Side-chain changes in an antibody Fv designed against a RelE/ParE family toxin

The target was a type II toxin-antitoxin system RelE/ParE family toxin from Streptosporangiaceae.

Target sequence (residues named without a prefix): MAFTIILGSKIAEEQVDSLTDSEFAALMEVYETLRLVPENGEKLKREAPDGSAIRMITHRGIEVIYHIVGHAVEVVIIRVNRFPT

Starting Fv (heavy chain H:, light chain L:, each numbered sequentially): VH: QVQLVQSGAEVKKPGASVKVSCKASGYNFIKHDISWVRQAPGQGIEWMGWISGFSGTTNYAQKVQGRVTMTTDRSTSTAYMDLRSLRSDDTAVYYCARFPDPGAGYVRYDFSEVVWGQGTTVTVSS VL: DVVMTQSPLSLPVTLGQPASISCRSSQSLVGASGNTYLNWFQQRPGQSPRRLIYKASDRDSGVPDRFSGSGSGTDFTLKISRVEAEDVGFYYCMQDLQLPLTFGGGTKVEIK

Here is the predicted structure of the unmutated complex.
């Protein structure tokens, strides 16, 4: 079952809006992974307020921080950062 | 500031086609989707479909499936809605809008501003 | 398709008095995340609609605090605490839980 991706804050939406076209294309590739196999991201030591693990994927100069709301089949994006490569 | 500006009013005969444009400004066009809705005189609002600014992927309401084509032009940040085989009950004000949901494909922008174009009156009469 | 039913269809009000508009959905608008995907739009005479409320109760940016939304599940209410002349027009609820997007039939607010 494919996950719905939610930009979880105004900050995350602003980060996406600031990406270059090339960075946005990279983000779209990350979105494809997140909608199908979001558990593939690296677990970080922190948890979201609902107790789910905060996870990270890096790809082509961007870093996506997110958590999975498994009962909702949702991925909530916390941050989309630029990543020096 | 986010703004959607539509093309001007159209008068058409039954059987003709109409193509309405919707020029976006104030945001990165490819990162959001555009919905099209219409409002017949004295009636409520009917969703017609949406198009992704990034991929050009479309989703059409069943009522207009087969008669509508939605497209985009990234270079001008413009969305288009082409409605064919016009009937008198297609007379309406047509709006483009940037909605936060339905999750354009599979991504929802829960905090984005909702913006509507100014509307385009299409009159279909013999 | 999710059917949205508004009442009343027409709501004559006195300036400075409260107004209340009801919207019902044919199914729950609570998504799997727990968010409620119900919006309220205002359409002033001769203008395009604007969003007032999203997620059933959150005011959109720039919306006066006299507008409030409430409800969950299938039963929703938009309230205007003190009606002003500029509030004349049509009000629509809309669900954005699933496609197709569907709107209520509208409520006309007018001054008595």
């Amino acid at each position: 079952m494919a996950f719905t991706i939610i930009l979880g804050s105004k900050i995350a939406e602003e980060q996406v809006d600031s990406l270059t076209d090339s960075e946005f294309a990279a983000l779209m590739e990350v979105y494809e992974t997140l909608r199908l196999v979001p558990e593939n991201g690296e677990k970080l030591k922190r948890e979201a307020p609902d107790g789910s693990a905060i996870r990270m994927i890096t790809h082509r100069g961007i870093e996506v921080i997110y958590h999975i709301v498994g009962h909702a089949v949702e991925v909530v994006i916390i941050r989309v950062n630029r990543f020096p490569t | 500031q986010v703004q959607l500006v539509q093309s001007g009013a159209e008068v058409k005969k039954p059987g003709a086609s109409v193509k309405v444009s919707c020029k976006a400004s104030g945001y990165n066009f490819i990162k959001h989707d555009i919905s099209w809705v219409r409002q017949a005189p004295g009636q409520g609002i009917e969703w017609m479909g949406w198009i992704s600014g990034f991929s050009g992927t479309t989703n059409y309401a069943q009522k207009v499936q087969g008669r509508v084509t939605m497209t985009t032009d990234r270079s001008t940040s413009t969305a288009y809605m082409d409605l064919r085989s016009l009937r008198s009950d297609d007379t309406a004000v047509y709006y483009c809008a940037r909605f936060p949901d339905p999750g354009a494909g599979y991504v929802r922008y829960d905090f984005s501003e909702v913006v509507w174009g100014q509307g385009t009156t299409v009159t279909v009469s013999s | 398709d999710v059917v949205m039913t508004q009442s009343p269809l027409s709501l004559p009000v006195t300036l400075g008095q409260p107004a209340s508009i009801s919207c019902r959905s044919s199914q729950s608008l609570v998504g799997a995340s727990g968010n409620t995907y119900l919006n309220w739009f205002q359409q002033r005479p001769g203008q395009s609609p604007r969003r007032l409320i999203y997620k059933a109760s959150d005011r959109d940016s720039g919306v006066p605090d006299r507008f409030s939304g409430s409800g969950s599940g299938t039963d929703f209410t938009l309230k205007i605490s003190r009606v002003e002349a500029e509030d004349v027009g049509f009000y629509y609820c809309m669900q954005d839980l699933q496609l197709p997007l569907t709107f209520g039939g509208g409520t006309k607010v007018e001054i008595k």

All structures and binding outcomes described here were computed by a prediction model rather than measured.

1. With H:N28D/L:A32W in the starting binder, predicted binding went down sharply. H:Asn28 had grazed Leu19 and Asp21, and L:Ala32 had rested against Ala72. The variant could not be placed reliably on the target. A carboxylate near Asp21 may have been repelled, or the indole may have been too bulky beside Ala72. The starting design remained the current lead.

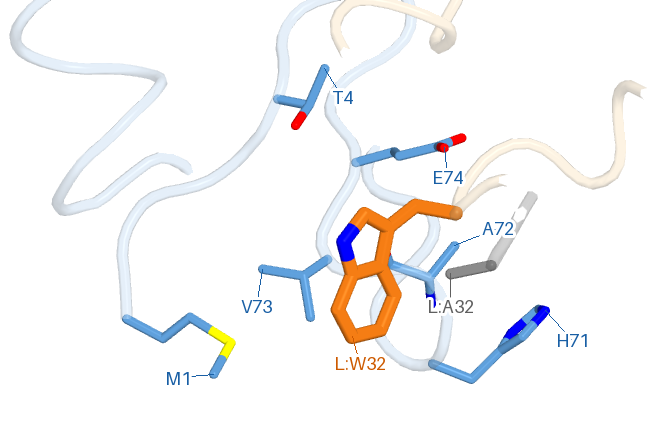
L:A32W laid onto the earlier pose near His71, Ala72 and Glu74, with the old side chain gray, the new one orange and target residues blue. These views use one predicted model apiece and draw its polar contacts as dashes; the text follows the consensus of the predictions, so the two can differ.

2. For H:K31L/L:S33R, the computed verdict was strongly detrimental. H:Lys31 had hydrogen-bonded to the backbone of Val16, Asp17 and Leu19, and L:Ser33 to Glu74. No trustworthy pose emerged. Leucine cannot donate side-chain hydrogen bonds to carbonyls at a helix end, a plausible cost, although the arginine may also have contributed. Neither change was kept.

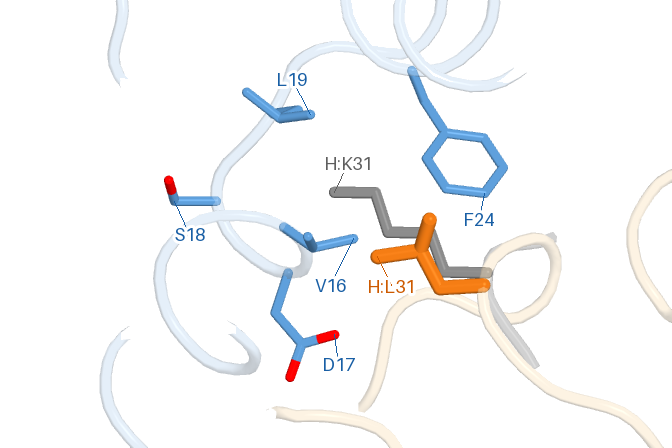
H:K31L laid onto the earlier pose beside Val16, Asp17 and Leu19.

3. The prediction called H:F111L/L:A32R far worse. H:Phe111 had lain against Ser9, Lys10 and Glu13, and L:Ala32 against Ala72. The variant's placement was too uncertain to read contacts from, so losing the flat ring, crowding the alanine's site, or both could have been responsible. The pair was dropped.

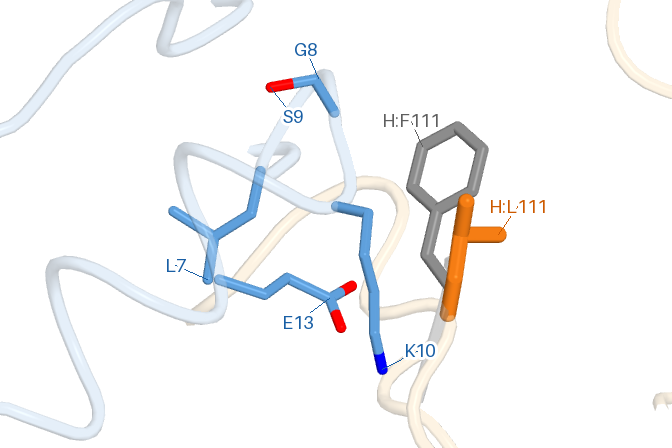
H:F111L laid onto the earlier pose beside Ser9, Lys10 and Glu13.

4. In a word, the prediction for H:D110W/H:F111W was better. Both positions kept their backbone hydrogen bonds to Glu13, and H:Trp111 reached Gly8 in addition to Ser9, Lys10 and Glu13. The broader ring probably covered this loop and helix more fully, though removing a negative charge near Glu13 may also have helped. This variant became the current lead.

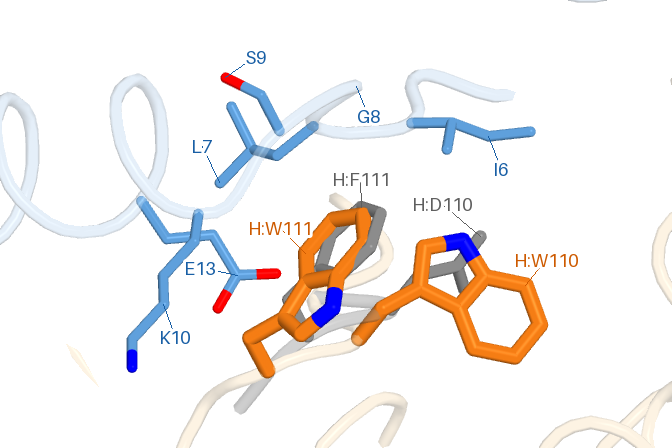
H:D110W/H:F111W with the target stretch from Ile6 to Lys10, and Glu13.

5. Under H:Y109F/L:G31A, the modelled interaction was essentially unaffected. H:Phe109 met Leu7 and Glu13 just as the tyrosine had, suggesting that the hydroxyl added little. L:Gly31 had only brushed Glu74, and the alanine made no lasting contact. The current lead stood.

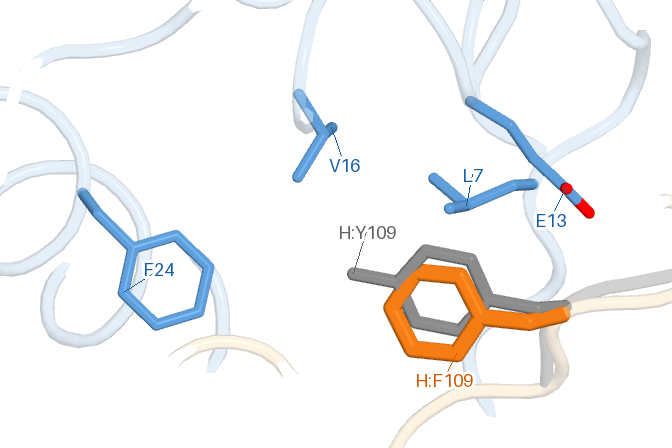
H:Y109F among Leu7, Glu13, Val16 and Phe24.

6. When H:S112A/L:S33T was made, predicted binding stayed about level. H:Ala112 lost the serine's side-chain hydrogen bond to Glu13 but kept the backbone one. L:Thr33 gave up the bonds to Glu74 and leaned on Val69 instead. The lost bonds were apparently dispensable, or else offset by the new nonpolar contact. The variant was not adopted.

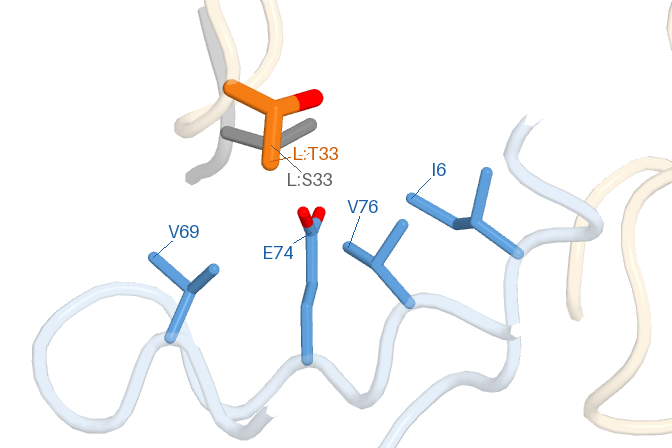
L:S33T near Ile6, Val69, Glu74 and Val76.

7. The modelled verdict on H:F54L/H:W110S was severely detrimental. H:Phe54 had covered Phe24, Ala25 and Met28, a hydrophobic helix face, while H:Trp110 had bonded to Glu13 through its backbone. The variant found no dependable pose. Leucine may have covered that face less well than a ring, and serine may have altered the CDR-H3 loop. Both were discarded.

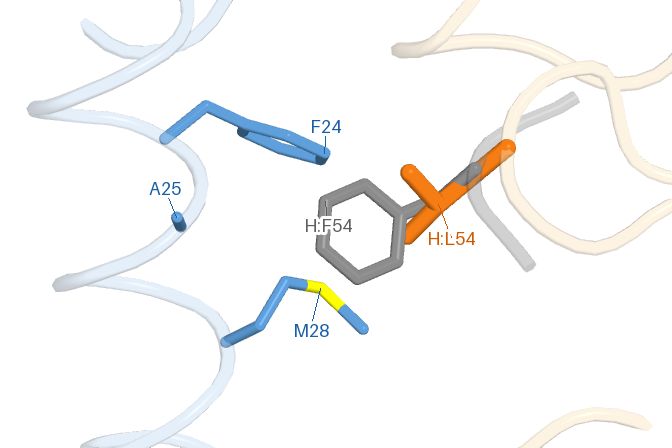
H:F54L beside Phe24, Ala25 and Met28.

8. For H:R108Y/H:W111H, the computed call was worse. H:Tyr108 preserved the backbone pairing with Ile5 and Leu7 and touched Thr4 as well as Ile6. H:His111 gained a hydrogen bond to Glu13 but no longer covered Gly8 and Ser9, and the H:Ser112 side chain lost its bond to Glu13. The new polar contact may have been a poor trade for ring surface, although losing the arginine could also have mattered. The current lead was retained.

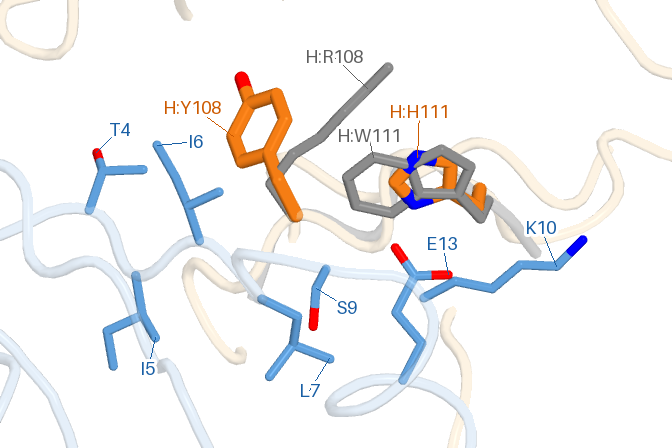
H:R108Y/H:W111H with Thr4 to Leu7, Ser9, Lys10 and Glu13.

9. Summed up in a word, H:N28R/H:Y109G was predicted to be neutral. H:Arg28 formed a salt bridge with Asp21, where the current lead's asparagine made a hydrogen bond. H:Gly109 lost the ring's contact with Leu7 and scarcely reached Glu13. A gain and a loss may have cancelled, or neither mattered much. Neither change was carried forward.

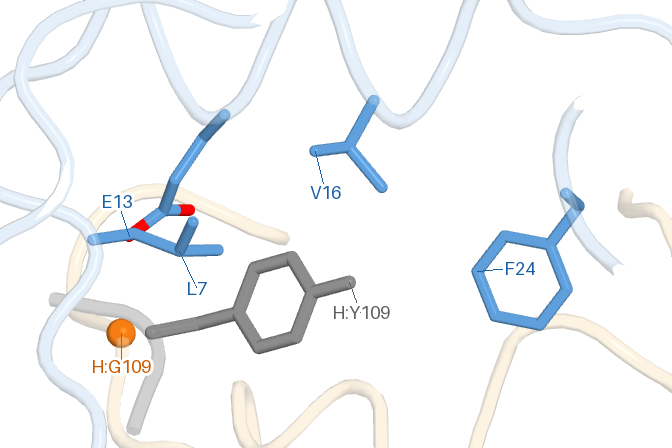
H:Y109G among Leu7, Glu13, Val16 and Phe24.

10. Under H:N28I/H:G105E, the predicted interaction was heavily disfavoured. H:Asn28 had hydrogen-bonded to Asp21, which an isoleucine side chain cannot do. H:Gly105 had made no regular contact, but glutamate there might have disturbed the loop's shape or charge. Without a credible pose, both ideas remained conjecture, and the variant was set aside.

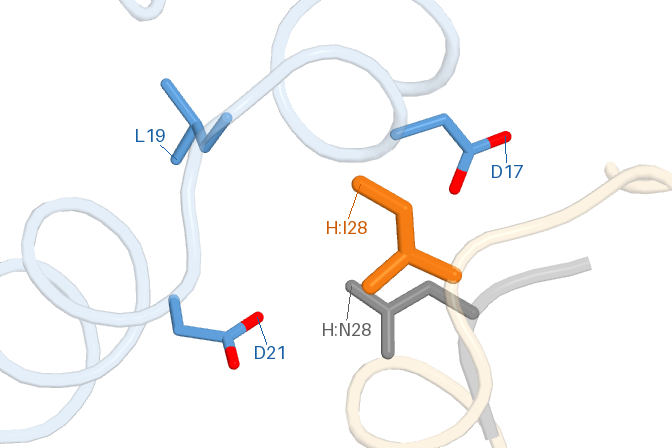
H:N28I near Asp17, Leu19 and Asp21.

11. With H:F54Y/H:P102F in the binder, computed binding went up. H:Tyr54 stayed on Phe24 and Met28, though no longer on Ala25, and position 102 made no consistent contact before or after. The contacts did not explain the gain; replacing proline might have acted indirectly through loop geometry. Both changes entered the current lead.

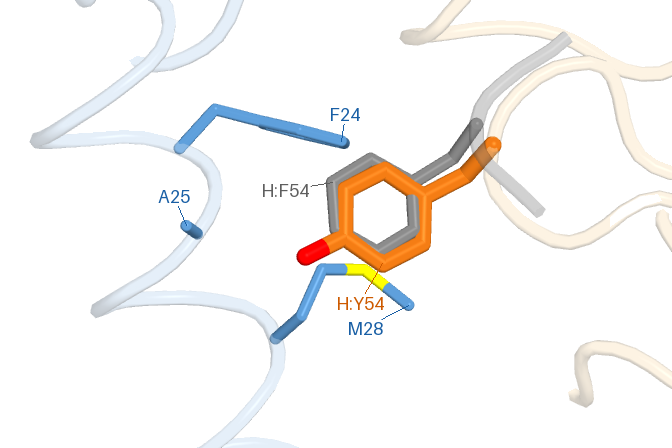
H:F54Y beside Phe24, Ala25 and Met28.

12. H:G105P/H:Y106G drew a predicted verdict of detrimental. H:Pro105 gained packing and a backbone hydrogen bond with Arg35. However, H:Tyr106 had paired its backbone with Ile5 and lain against Arg35, whereas glycine only skimmed these residues and Thr4. A flexible glycine next to a rigid proline may have shifted the loop off the target's strand. The current lead was unchanged.

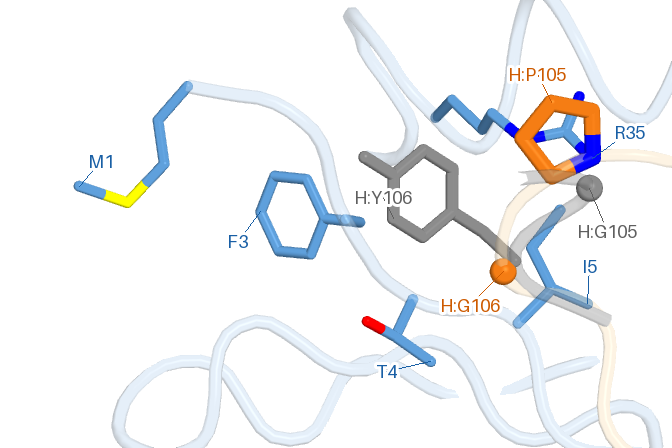
H:G105P/H:Y106G near Thr4, Ile5 and Arg35.

13. The modelled call on H:Y106H/H:S112G was no real difference. H:His106 made only glancing contact with Ile5 and Arg35, and H:Gly112 kept just the backbone bond to Glu13. Elsewhere, L:Ser33 picked up Val69 while L:Ala32 left Ala72. The backbone bond from position 106 to Ile5 thus seemed expendable, so its loss alone probably did not explain variant 12. These changes were not kept.

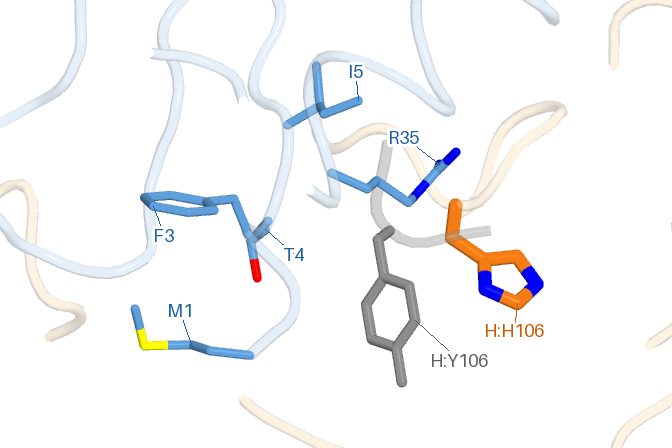
H:Y106H near Thr4, Ile5 and Arg35.

14. Put briefly, the prediction for H:Y54H/H:R108Q was much worse. Yet H:His54 touched Phe24, Ala25 and Met28, H:Gln108 kept the backbone pairing and added contact with Ile6, and L:Tyr37 gained a hydrogen bond to Glu74. These contacts did not account for the drop. Histidine may have been too polar for the hydrophobic patch, or the arginine's charge may have mattered indirectly. The pair was rejected.

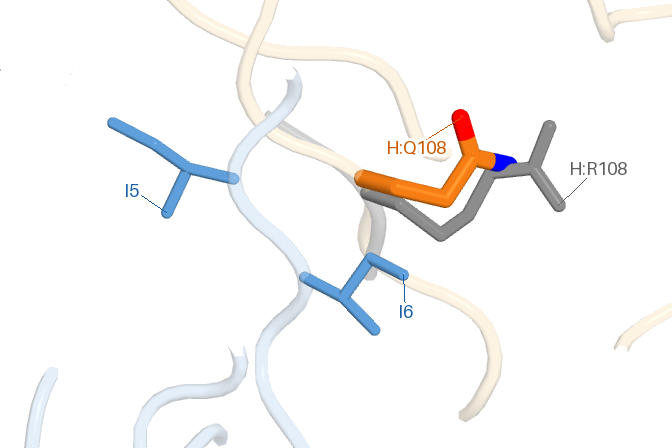
H:R108Q alongside Ile5 and Ile6.

15. Under H:V107Y/H:R108S, the computed interaction was strongly disfavoured. H:Val107 had nestled against Ile5 and Tyr31, and H:Arg108 had paired its backbone with Ile5 and Leu7. No reliable complex was obtained. Tyrosine may have overfilled the valine's site, or serine may have supported the extended backbone less well. The current lead held.

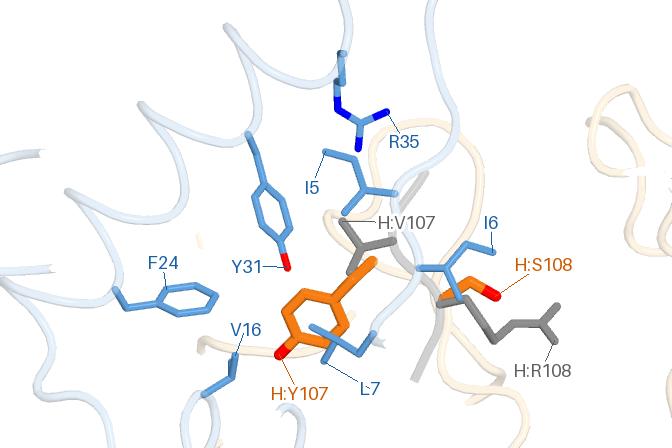
H:V107Y/H:R108S with Ile5, Ile6, Leu7 and Tyr31.

16. When H:Y54N/L:S33R was introduced, predicted binding fell steeply. L:Arg33 replaced the serine's hydrogen bonds to Glu74 with a salt bridge and lay across Val69 and Val76, while H:Asn54 hardly reached Phe24 and Met28. Lost hydrophobic cover was a likely cause, but L:S33R had also appeared in variant 2 and could not be cleared. Neither change was retained.

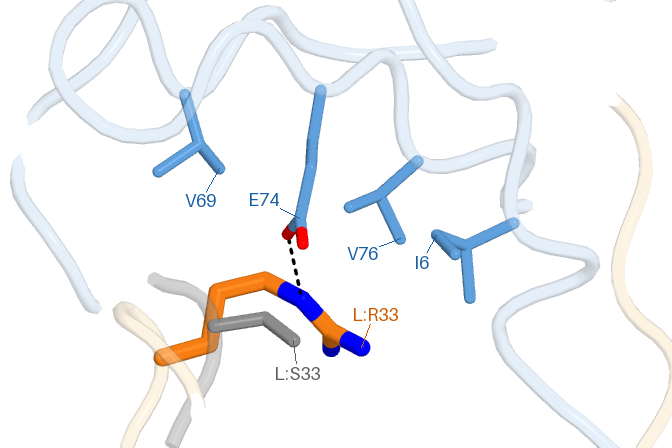
L:S33R near Ile6, Val69, Glu74 and Val76.

17. For H:D101G/H:S112A, the predicted verdict was beneficial. Position 101 had no persistent contact as either residue, and H:Ala112 kept only the backbone bond to Glu13, so the contacts offered no explanation. H:S112A had been part of a neutral pair in variant 6, which hinted, without proof, at an indirect effect of H:D101G on loop shape or charge. This variant became the current lead.

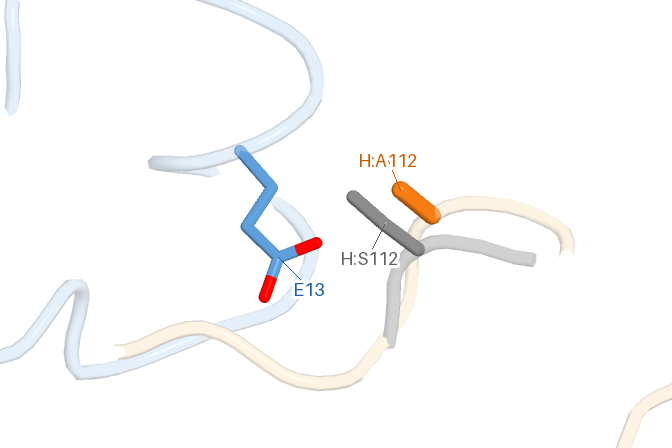
H:S112A beside Glu13.

The best design overall was variant 17, which carried H:F54Y/H:D101G/H:P102F/H:D110W/H:F111W/H:S112A. It was predicted to bind far better than the starting design, and its interface was modelled with confidence.

Final sequence: VH: QVQLVQSGAEVKKPGASVKVSCKASGYNFIKHDISWVRQAPGQGIEWMGWISGYSGTTNYAQKVQGRVTMTTDRSTSTAYMDLRSLRSDDTAVYYCARFPGFGAGYVRYWWAEVVWGQGTTVTVSS VL: DVVMTQSPLSLPVTLGQPASISCRSSQSLVGASGNTYLNWFQQRPGQSPRRLIYKASDRDSGVPDRFSGSGSGTDFTLKISRVEAEDVGFYYCMQDLQLPLTFGGGTKVEIK

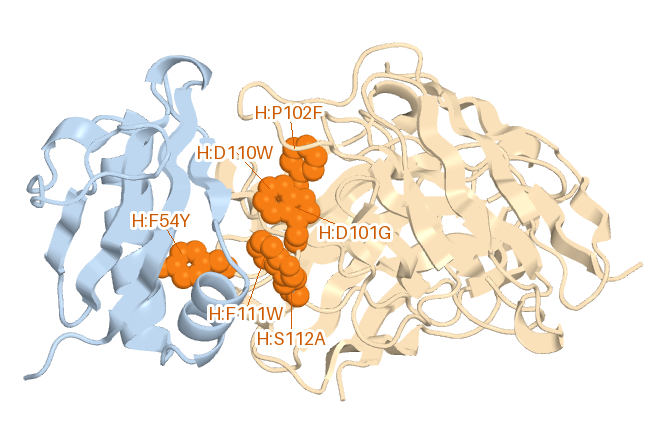
The whole final complex, with the target pale blue, the binder pale orange and side chains that differ from the start as orange spheres.

The predictions favoured a binder that laid CDR-H3 along the target's strand, with the H:Arg108 backbone paired to Ile5 and Leu7 and the compact, hydrophobic H:Val107 against Ile5 and Tyr31. They favoured large aromatics just beyond, where H:Trp110 finally rested on Ile6 and H:Trp111 covered Gly8 to Lys10 and Glu13. Backbone bonds from H:Trp111 and H:Ala112 held Glu13, and the small residue at 112 needed no hydroxyl. On the helices, phenylalanine or tyrosine at heavy-chain position 54 suited Phe24 and Met28, H:Ile30 touched Asp21 and Phe24, H:Lys31 bonded to the backbone around Asp17, and H:Asn28 offered a hydrogen bond to Asp21. The small L:Ala32 and L:Ser33 sufficed beside Ala72 and Glu74.

Heavy-chain positions 106 and 109 tolerated some substitutions, and changes at the non-contacting positions 101 and 102 accompanied predicted gains. The predictions argued against smaller residues at heavy-chain positions 54 and 111, against replacing H:Lys31 or H:Arg108, and against added bulk at H:Val107, L:Ala32 or L:Ser33. Variants that replaced H:Gly105, or put aspartate or isoleucine in place of H:Asn28, also fared poorly. Because every variant carried a pair of changes, each single-position preference remained an inference.